Target, a thioredoxin family protein from Actinomycetes, possibly one domain of a longer chain: MVQVLVLYFASCPNWPEAGRRVRHALDQVGHPETAVTFVPVETDAEAAALGLRGSPTITVDGEDLFPAVLPPAGLSCRIYPTTSGPAGVPDLPDLIAALRERARR
Starting binder, a nanobody: QVQLQESGGGLVQAGGSLRLSCAASGTILSKHFVGWYRQAPGKQREWVAGITSLGRTYYADFVKGRFTISRDNAKNTVFLQMNSLKPEDTAVYYCNRPPTDKNPGRAPWGKGTQVTVSS

Residues are numbered sequentially along each chain as shown, not by an antibody numbering scheme. The structures and rankings below all come from computation, not from experiments, and whether any of these nanobodies really binds is unknown.

The site has three parts. At its center is a target strand, Val36 to Pro40, mostly greasy, with Leu5 alongside. On one side sits a helix offering Glu46, Ala49 and Leu50, while Arg23 adds positive charge from another helix. Around the rim are loops carrying Val2, Gln3, Pro32 to Ala35, Asp61 and Gly62.

The starting nanobody covers this site with all three of its binding loops. In CDR1, Phe33 nestles among the target's Leu5, Val39 and Leu50. CDR2 runs along the target's Gln3 and Gly62, and its Tyr58 rests on Leu50. In CDR3, Asp101 forms a salt bridge with the target's Arg23, and the loop's backbone pairs with the strand at Val36 and Phe38. Framework residue Trp47 covers Glu46, Ala49 and Leu50. The starting design is the first incumbent, and each mutant below is compared with whichever design holds that place at the time.

What does a Thr52Gly swap do in CDR2, where the threonine sits against the target's Gln3?

Prediction: a large gain, so Thr52Gly becomes part of the incumbent. Thr52 touches Gln3, whereas glycine has no side chain and leaves only a faint contact. Nearby, Leu54 shifts from Gln3 to Met1 while keeping Val2, and Ser53 loses its side-chain hydrogen bond to Gln3 but keeps the backbone one. The mutant has less contact here, not more, so the likeliest reason is size: the loop may settle better without a side chain at this point.

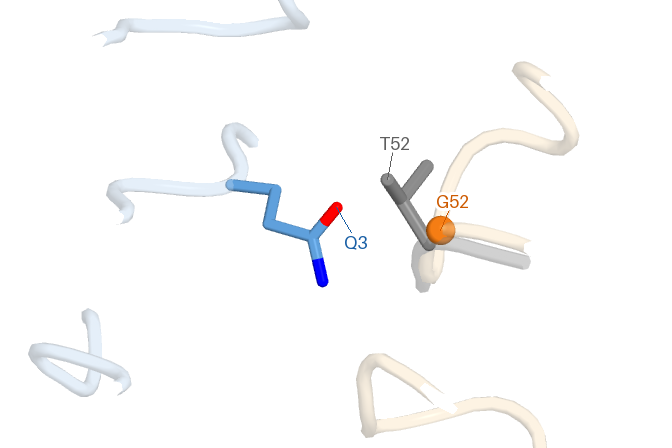
Close-up of Thr52Gly beside the target's Gln3, with the old side chain in gray, the new residue in orange and the target in blue. In every panel, a dashed line is a polar contact in that particular model; the text follows the consensus of the predictions, so the two can differ.

Can a shorter, uncharged residue replace the arginine at the far end of CDR2, in an Arg56Thr swap?

Prediction: no real change, and the incumbent stays. Arg56 lies against the target's Gly62. Threonine only grazes Asp61 and Gly62, while Ser53 regains a side-chain hydrogen bond to Gln3. Arginine's charge and length seem to earn little here, since losing both costs almost nothing.

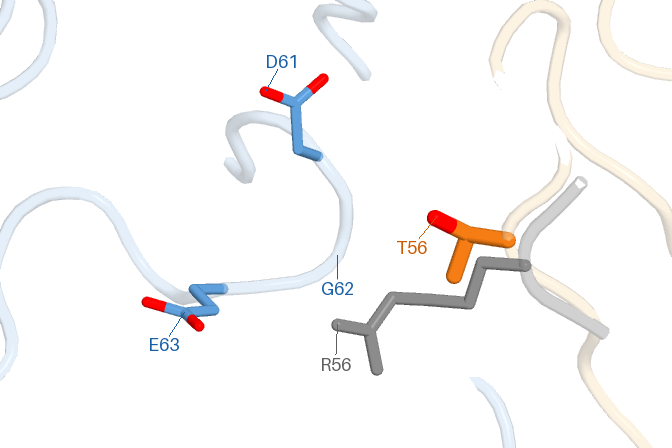
Close-up of Arg56Thr with the target's Asp61, Gly62 and Glu63.

Leu54, also in CDR2, leans on the target's Met1 and Val2. What if a Leu54Asn swap makes it polar?

Prediction: the mutant ranks level with the incumbent, which is kept. The greasy contacts with Met1 and Val2 give way to a hydrogen bond with the target's Asp61, and Ser53 adds a side-chain hydrogen bond to Gln3. A polar side chain suits an aspartate, so the trade plausibly comes out even.

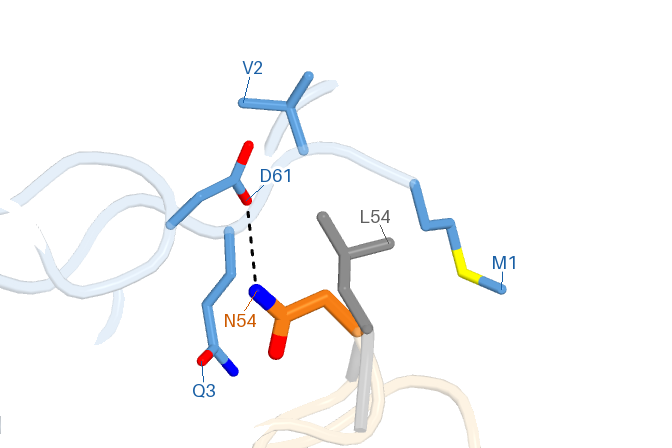
Close-up of Leu54Asn with the target's Met1, Val2, Gln3 and Asp61.

Next comes the tyrosine just after the CDR2 tip, which lies on the target's Leu50. How does a Tyr58Arg swap fare?

Prediction: a loss, and the incumbent holds. Arginine still lies on Leu50, and Pro98 picks up a contact with Val39. Ser53, however, exchanges its backbone hydrogen bond to Gln3 for a side-chain one. The probable cost is aromaticity: a flat ring covers a leucine well, while arginine brings a charge to a greasy neighbor.

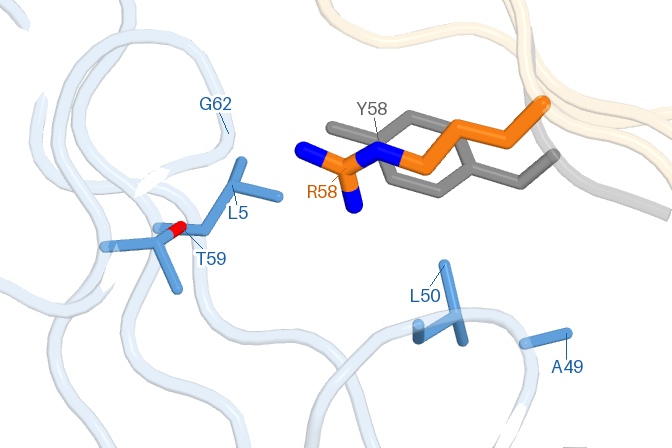
Close-up of Tyr58Arg with the target's Leu5, Ala49, Leu50, Thr59 and Gly62.

Glycine can also be tried one position along, as Ser53Gly. Does the small serine side chain matter?

Prediction: the mutant ranks worse, so serine stays. In both designs, the backbone at position 53 makes the same hydrogen bond to the target's Gln3. The listed contacts therefore don't explain the loss.

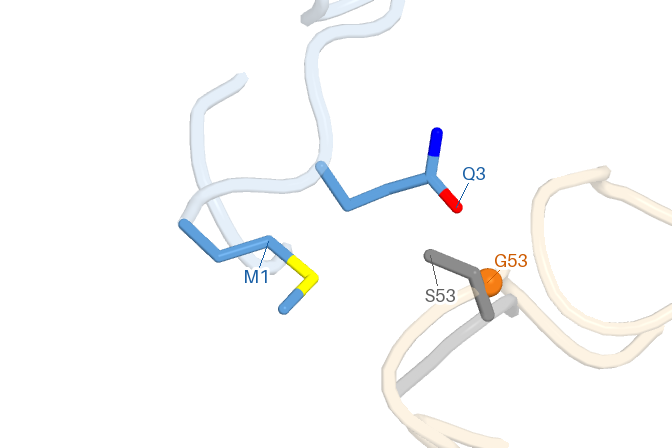
Close-up of Ser53Gly with the target's Met1 and Gln3.

What if position 54 takes a positive charge instead, through a Leu54Lys swap?

Prediction: about even with the incumbent, which is unchanged. Leucine's contacts with the target's Met1 and Val2 shrink to a light brush against Met1 and Asp61. Lysine's charge is opposite to that of Asp61, which may offset some of the lost greasy contact, although no firm salt bridge appears.

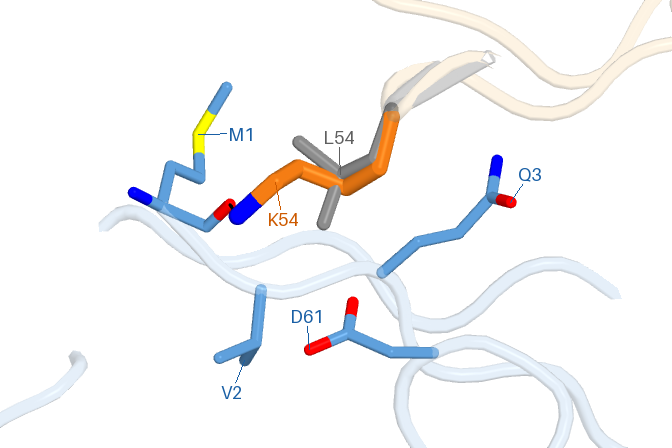
Close-up of Leu54Lys with the target's Met1, Val2, Gln3 and Asp61.

Phe33 is CDR1's main contribution, set among the target's Leu5, Val39 and Leu50. Can a Phe33Arg swap stand in for it?

Prediction: a large loss, and phenylalanine stays. The model gives no reliable placement for this mutant, so its new contacts can't be described. The likely problem is charge: arginine would have to sit among three greasy residues where an aromatic ring fits naturally.

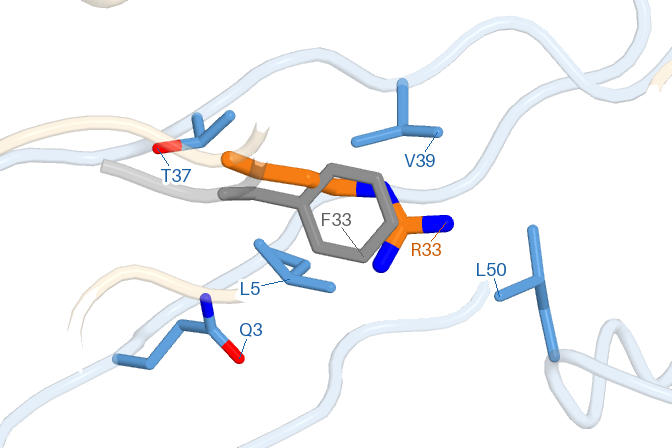
Close-up of Phe33Arg with the target's Gln3, Leu5, Thr37, Val39 and Leu50.

Its CDR1 neighbor, His32, sits at the edge of the interface. What does a His32Glu swap change?

Prediction: hardly anything, and the incumbent remains. Histidine has only a marginal contact with the target's Gln3, and glutamate has the same. With so little touching the target, a change of charge has little to act on.

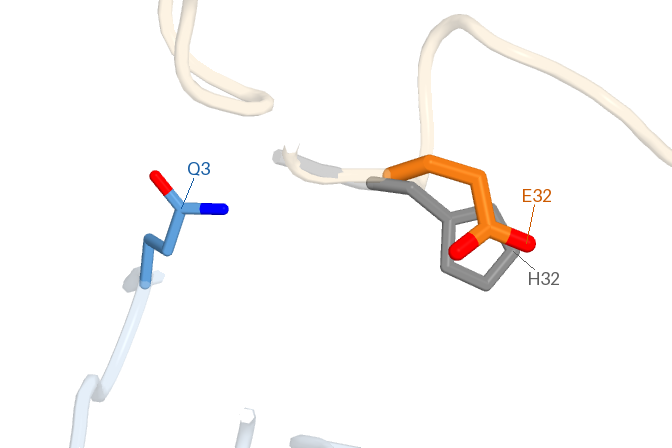
Close-up of His32Glu beside the target's Gln3.

Arg106 lies near the end of CDR3, close to the target's Pro40. Is its long charged side chain needed, or will an Arg106Asn swap do?

Prediction: the two designs rank about equal, and arginine is retained. Arg106 makes only a slight contact with Pro40, and the shorter asparagine makes no lasting one. Ser53 gains a side-chain hydrogen bond to Gln3 some distance away. Position 106 is probably too peripheral to count for much.

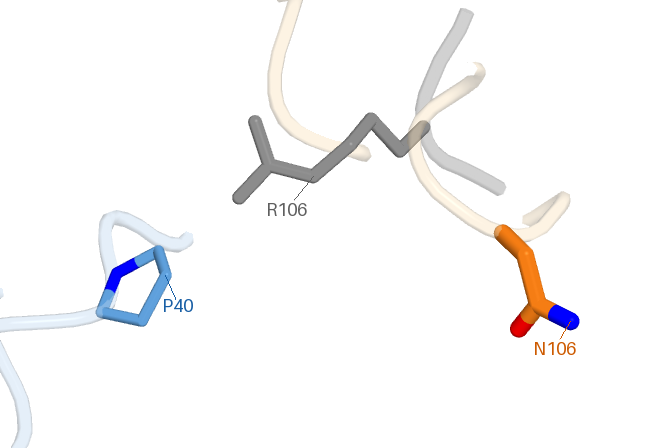
Close-up of Arg106Asn beside the target's Pro40.

Asp101, in the middle of CDR3, faces the target's Arg23 and Val36. Can a large aromatic residue take over, as Asp101Trp?

Prediction: the mutant ranks far worse, so aspartate stays. Asp101 holds a salt bridge with Arg23, touches Val36 and hydrogen-bonds to it through both side chain and backbone. The tryptophan version has no dependable pose, so its own contacts are unknown. The clearest suspect is the missing negative charge, which tryptophan cannot supply to Arg23.

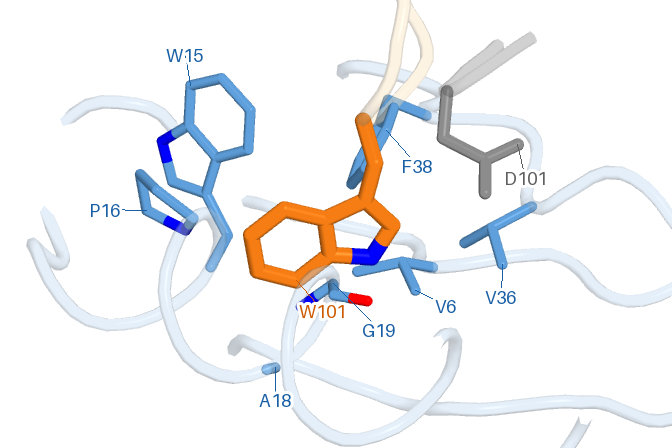
Asp101Trp laid onto the earlier design's pose, with the target's Val6, Trp15, Pro16, Ala18, Gly19, Val36 and Phe38.

Next door, Lys102 sits uncomfortably close to the target's Arg23, positive beside positive. Does a Lys102Asp swap ease that?

Prediction: it brings a large loss, and lysine is kept. Despite the like charge nearby, Lys102 hydrogen-bonds to the backbone of the target's Pro32 and lies against Glu33 and Ala35. Aspartate is left with a weak contact to Ala35. Size is a plausible reason, since the shorter side chain keeps almost none of what lysine reaches.

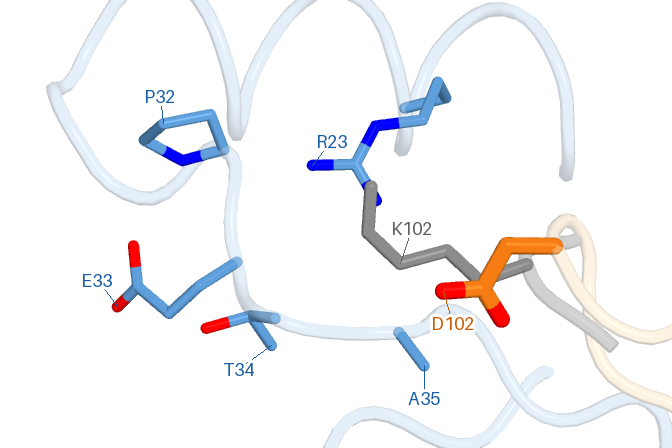
Close-up of Lys102Asp with the target's Arg23, Pro32, Glu33, Thr34 and Ala35.

Back in CDR2, Ser53 meets the target's Gln3 through its backbone. What does a rigid residue do there, as Ser53Pro?

Prediction: a steep drop, and serine stays. Proline rests against Gln3, but the backbone hydrogen bond is gone. Arg56 gains a contact with Asp61, which doesn't rescue the ranking. Proline's backbone is less able to hydrogen-bond, and that probably hurts where the serine depends on it.

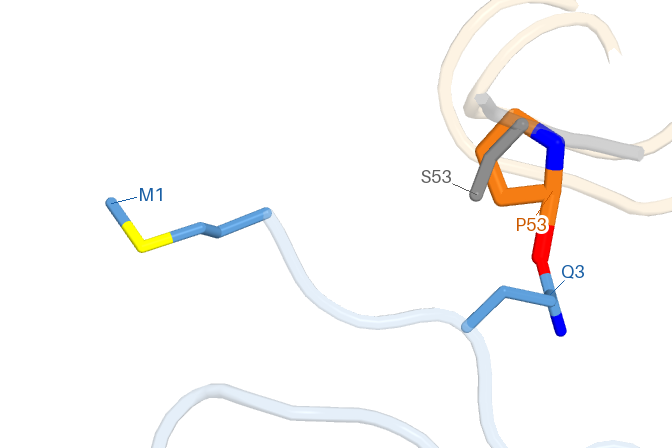
Close-up of Ser53Pro with the target's Met1 and Gln3.

Could the same position use a big aromatic side chain instead, as Ser53Tyr?

Prediction: far worse than the incumbent, which stands. Tyrosine gains contact with the target's Met1 and Gln3, but the backbone hydrogen bond to Gln3 disappears and Leu54 loses Met1. The new ring is probably too large for this spot, taking its neighbor's place instead of adding to it.

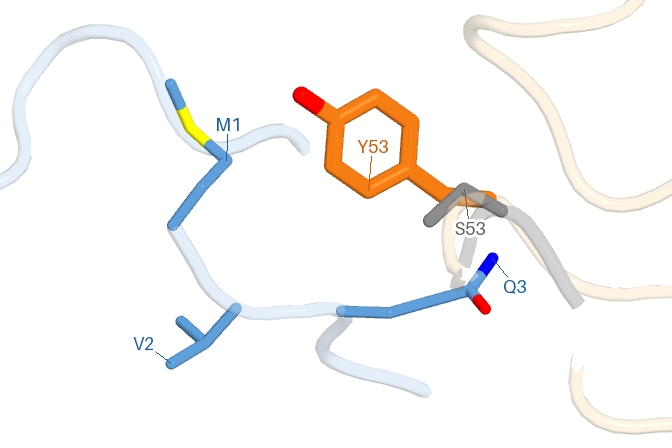
Close-up of Ser53Tyr with the target's Met1, Val2 and Gln3.

Position 56 still holds arginine, against the target's Gly62. What does a greasy, branched side chain do there, as Arg56Ile?

Prediction: a gain, and Arg56Ile joins Thr52Gly in the incumbent. Isoleucine lies against Asp61 instead of Gly62, and Tyr58 now hydrogen-bonds to Gln3. An aspartate is not an obvious partner for a greasy residue, so the direct contact explains little. The new tyrosine bond may account for part of the gain.

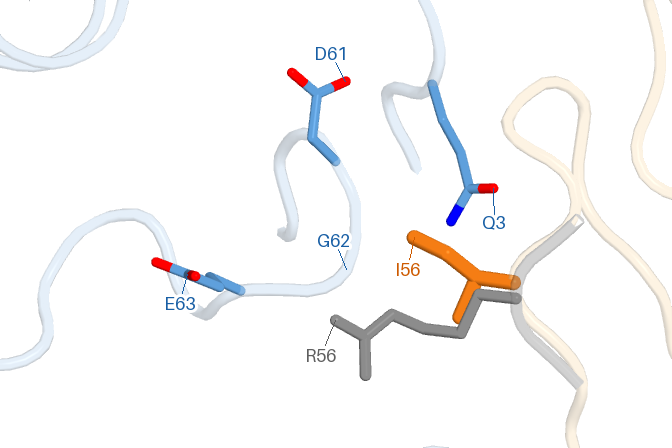
Close-up of Arg56Ile with the target's Gln3, Asp61, Gly62 and Glu63.

Position 52 is now glycine, with only a faint contact to the target's Gln3. How does it take one extra methyl group, in a Gly52Ala swap?

Prediction: a large loss, so glycine stays. Alanine makes fuller contact with Gln3, and Ser53 adds a side-chain hydrogen bond to it, but Tyr58 loses its own. Even a small side chain seems to be too much here, in keeping with the earlier Thr52Gly result.

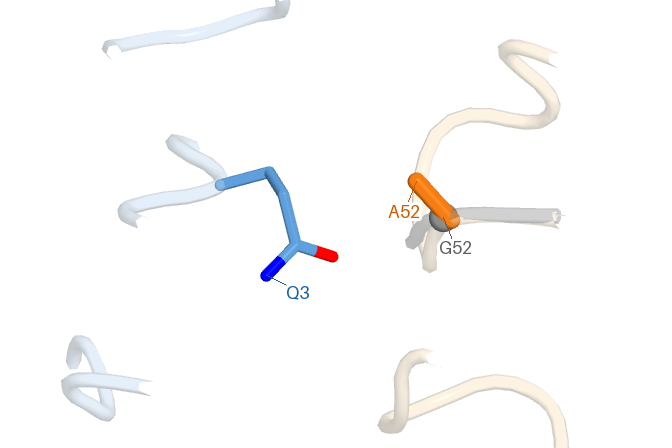
Close-up of Gly52Ala beside the target's Gln3.

Tyr58 now contacts both Leu50 and Gln3 of the target. Does the Tyr58Arg swap behave differently in this new incumbent?

Prediction: it ranks far worse, a bigger setback than in the earlier background, and tyrosine is retained. Arginine still lies on Leu50 and its side chain hydrogen-bonds to the backbone of Gly62, but the bond to Gln3 is lost. As before, a charged chain looks like a poor substitute for an aromatic ring over leucine.

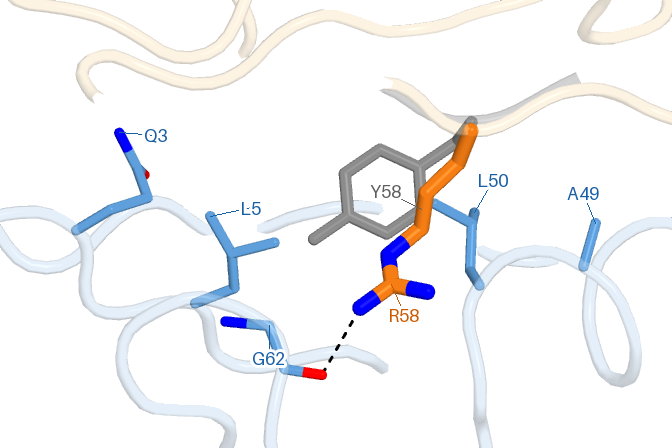
Close-up of Tyr58Arg in the newer incumbent, with the target's Gln3, Leu5, Ala49, Leu50 and Gly62.

Early in CDR3, Pro98 touches the target's Thr37. What does a Pro98Leu swap do?

Prediction: the mutant ranks better, and Pro98Leu is carried forward with Thr52Gly and Arg56Ile. The contact moves from Thr37 to Val39 and Pro40. Leucine is larger than proline, which may be what lets it meet this greasy stretch of the strand.

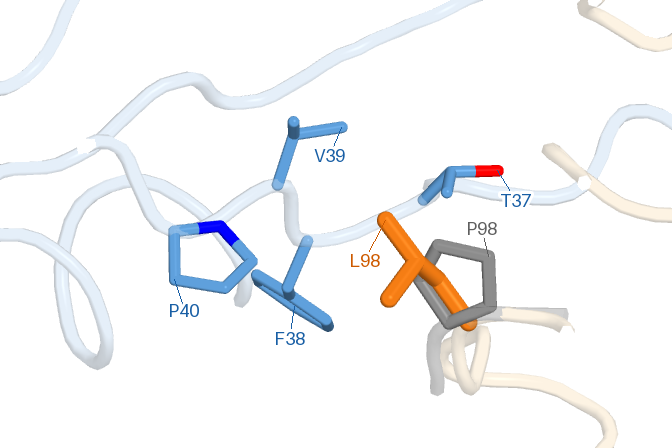
Close-up of Pro98Leu with the target's Thr37, Phe38, Val39 and Pro40.

Does position 98 need that greasy character, or will a charged side chain of similar reach serve, as Leu98Glu?

Prediction: little to choose between them, and leucine stays. Glutamate keeps the contact with the target's Pro40 but gives up Val39, while Phe33 gains a contact with Val39. That compensation may be why the charge costs so little.

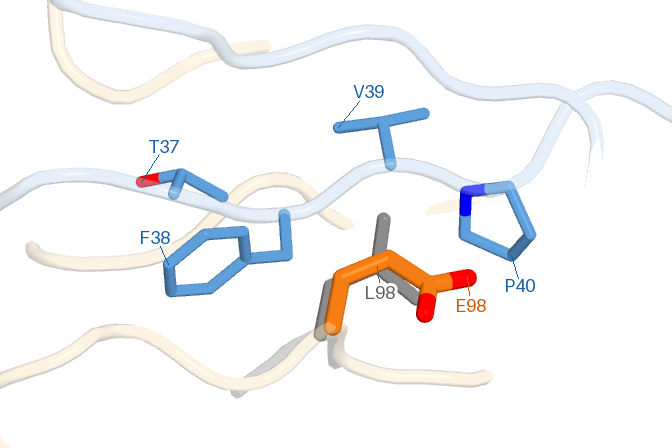
Close-up of Leu98Glu with the target's Thr37, Phe38, Val39 and Pro40.

The overall best is therefore the incumbent with Thr52Gly/Arg56Ile/Pro98Leu, which is predicted to rank far better than the starting nanobody: QVQLQESGGGLVQAGGSLRLSCAASGTILSKHFVGWYRQAPGKQREWVAGIGSLGITYYADFVKGRFTISRDNAKNTVFLQMNSLKPEDTAVYYCNRLPTDKNPGRAPWGKGTQVTVSS

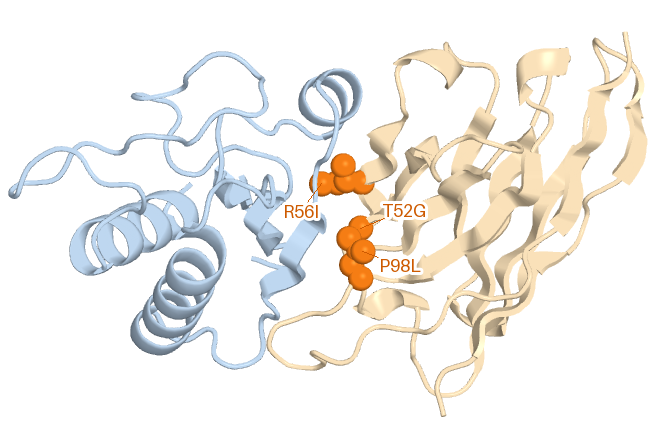
The whole final complex, with the target in pale blue, the binder in pale orange and the side chains that differ from the start as orange spheres.

What does this target want from a binder? The predictions favor an aromatic residue at 33, set against the target's Leu5 and Leu50, and a tyrosine at 58, over Leu50 and within hydrogen-bonding range of Gln3. Arginine ranks worse at both. In CDR3, they favor a negative charge at 101 to pair with Arg23, and a long lysine at 102 to reach Pro32, Glu33 and Ala35. Only one replacement was tried at each of these two positions, so other residues remain open. Trp47, Pro99 and Thr100 also make contacts in the final model, but no swap tests them.

The CDR2 tip asks for restraint. Glycine is favored at 52, where both threonine and alanine rank far worse. Serine is favored at 53: glycine is worse, and proline and tyrosine are much worse. More contact with Gln3 is no guarantee of a better design, as alanine at 52 and the two larger residues at 53 all show.

Other positions are more forgiving. Isoleucine leads at 56, with arginine and threonine about level behind it. At 98, leucine improves on proline, but glutamate does about as well as leucine, so greasiness is not a firm requirement. Position 54 accepts leucine, asparagine or lysine, and the edge positions 32 and 106 hardly respond to the swaps tried. The main things to avoid are a charge in place of the aromatic rings, loss of the acid facing Arg23, and extra bulk at 52 or 53.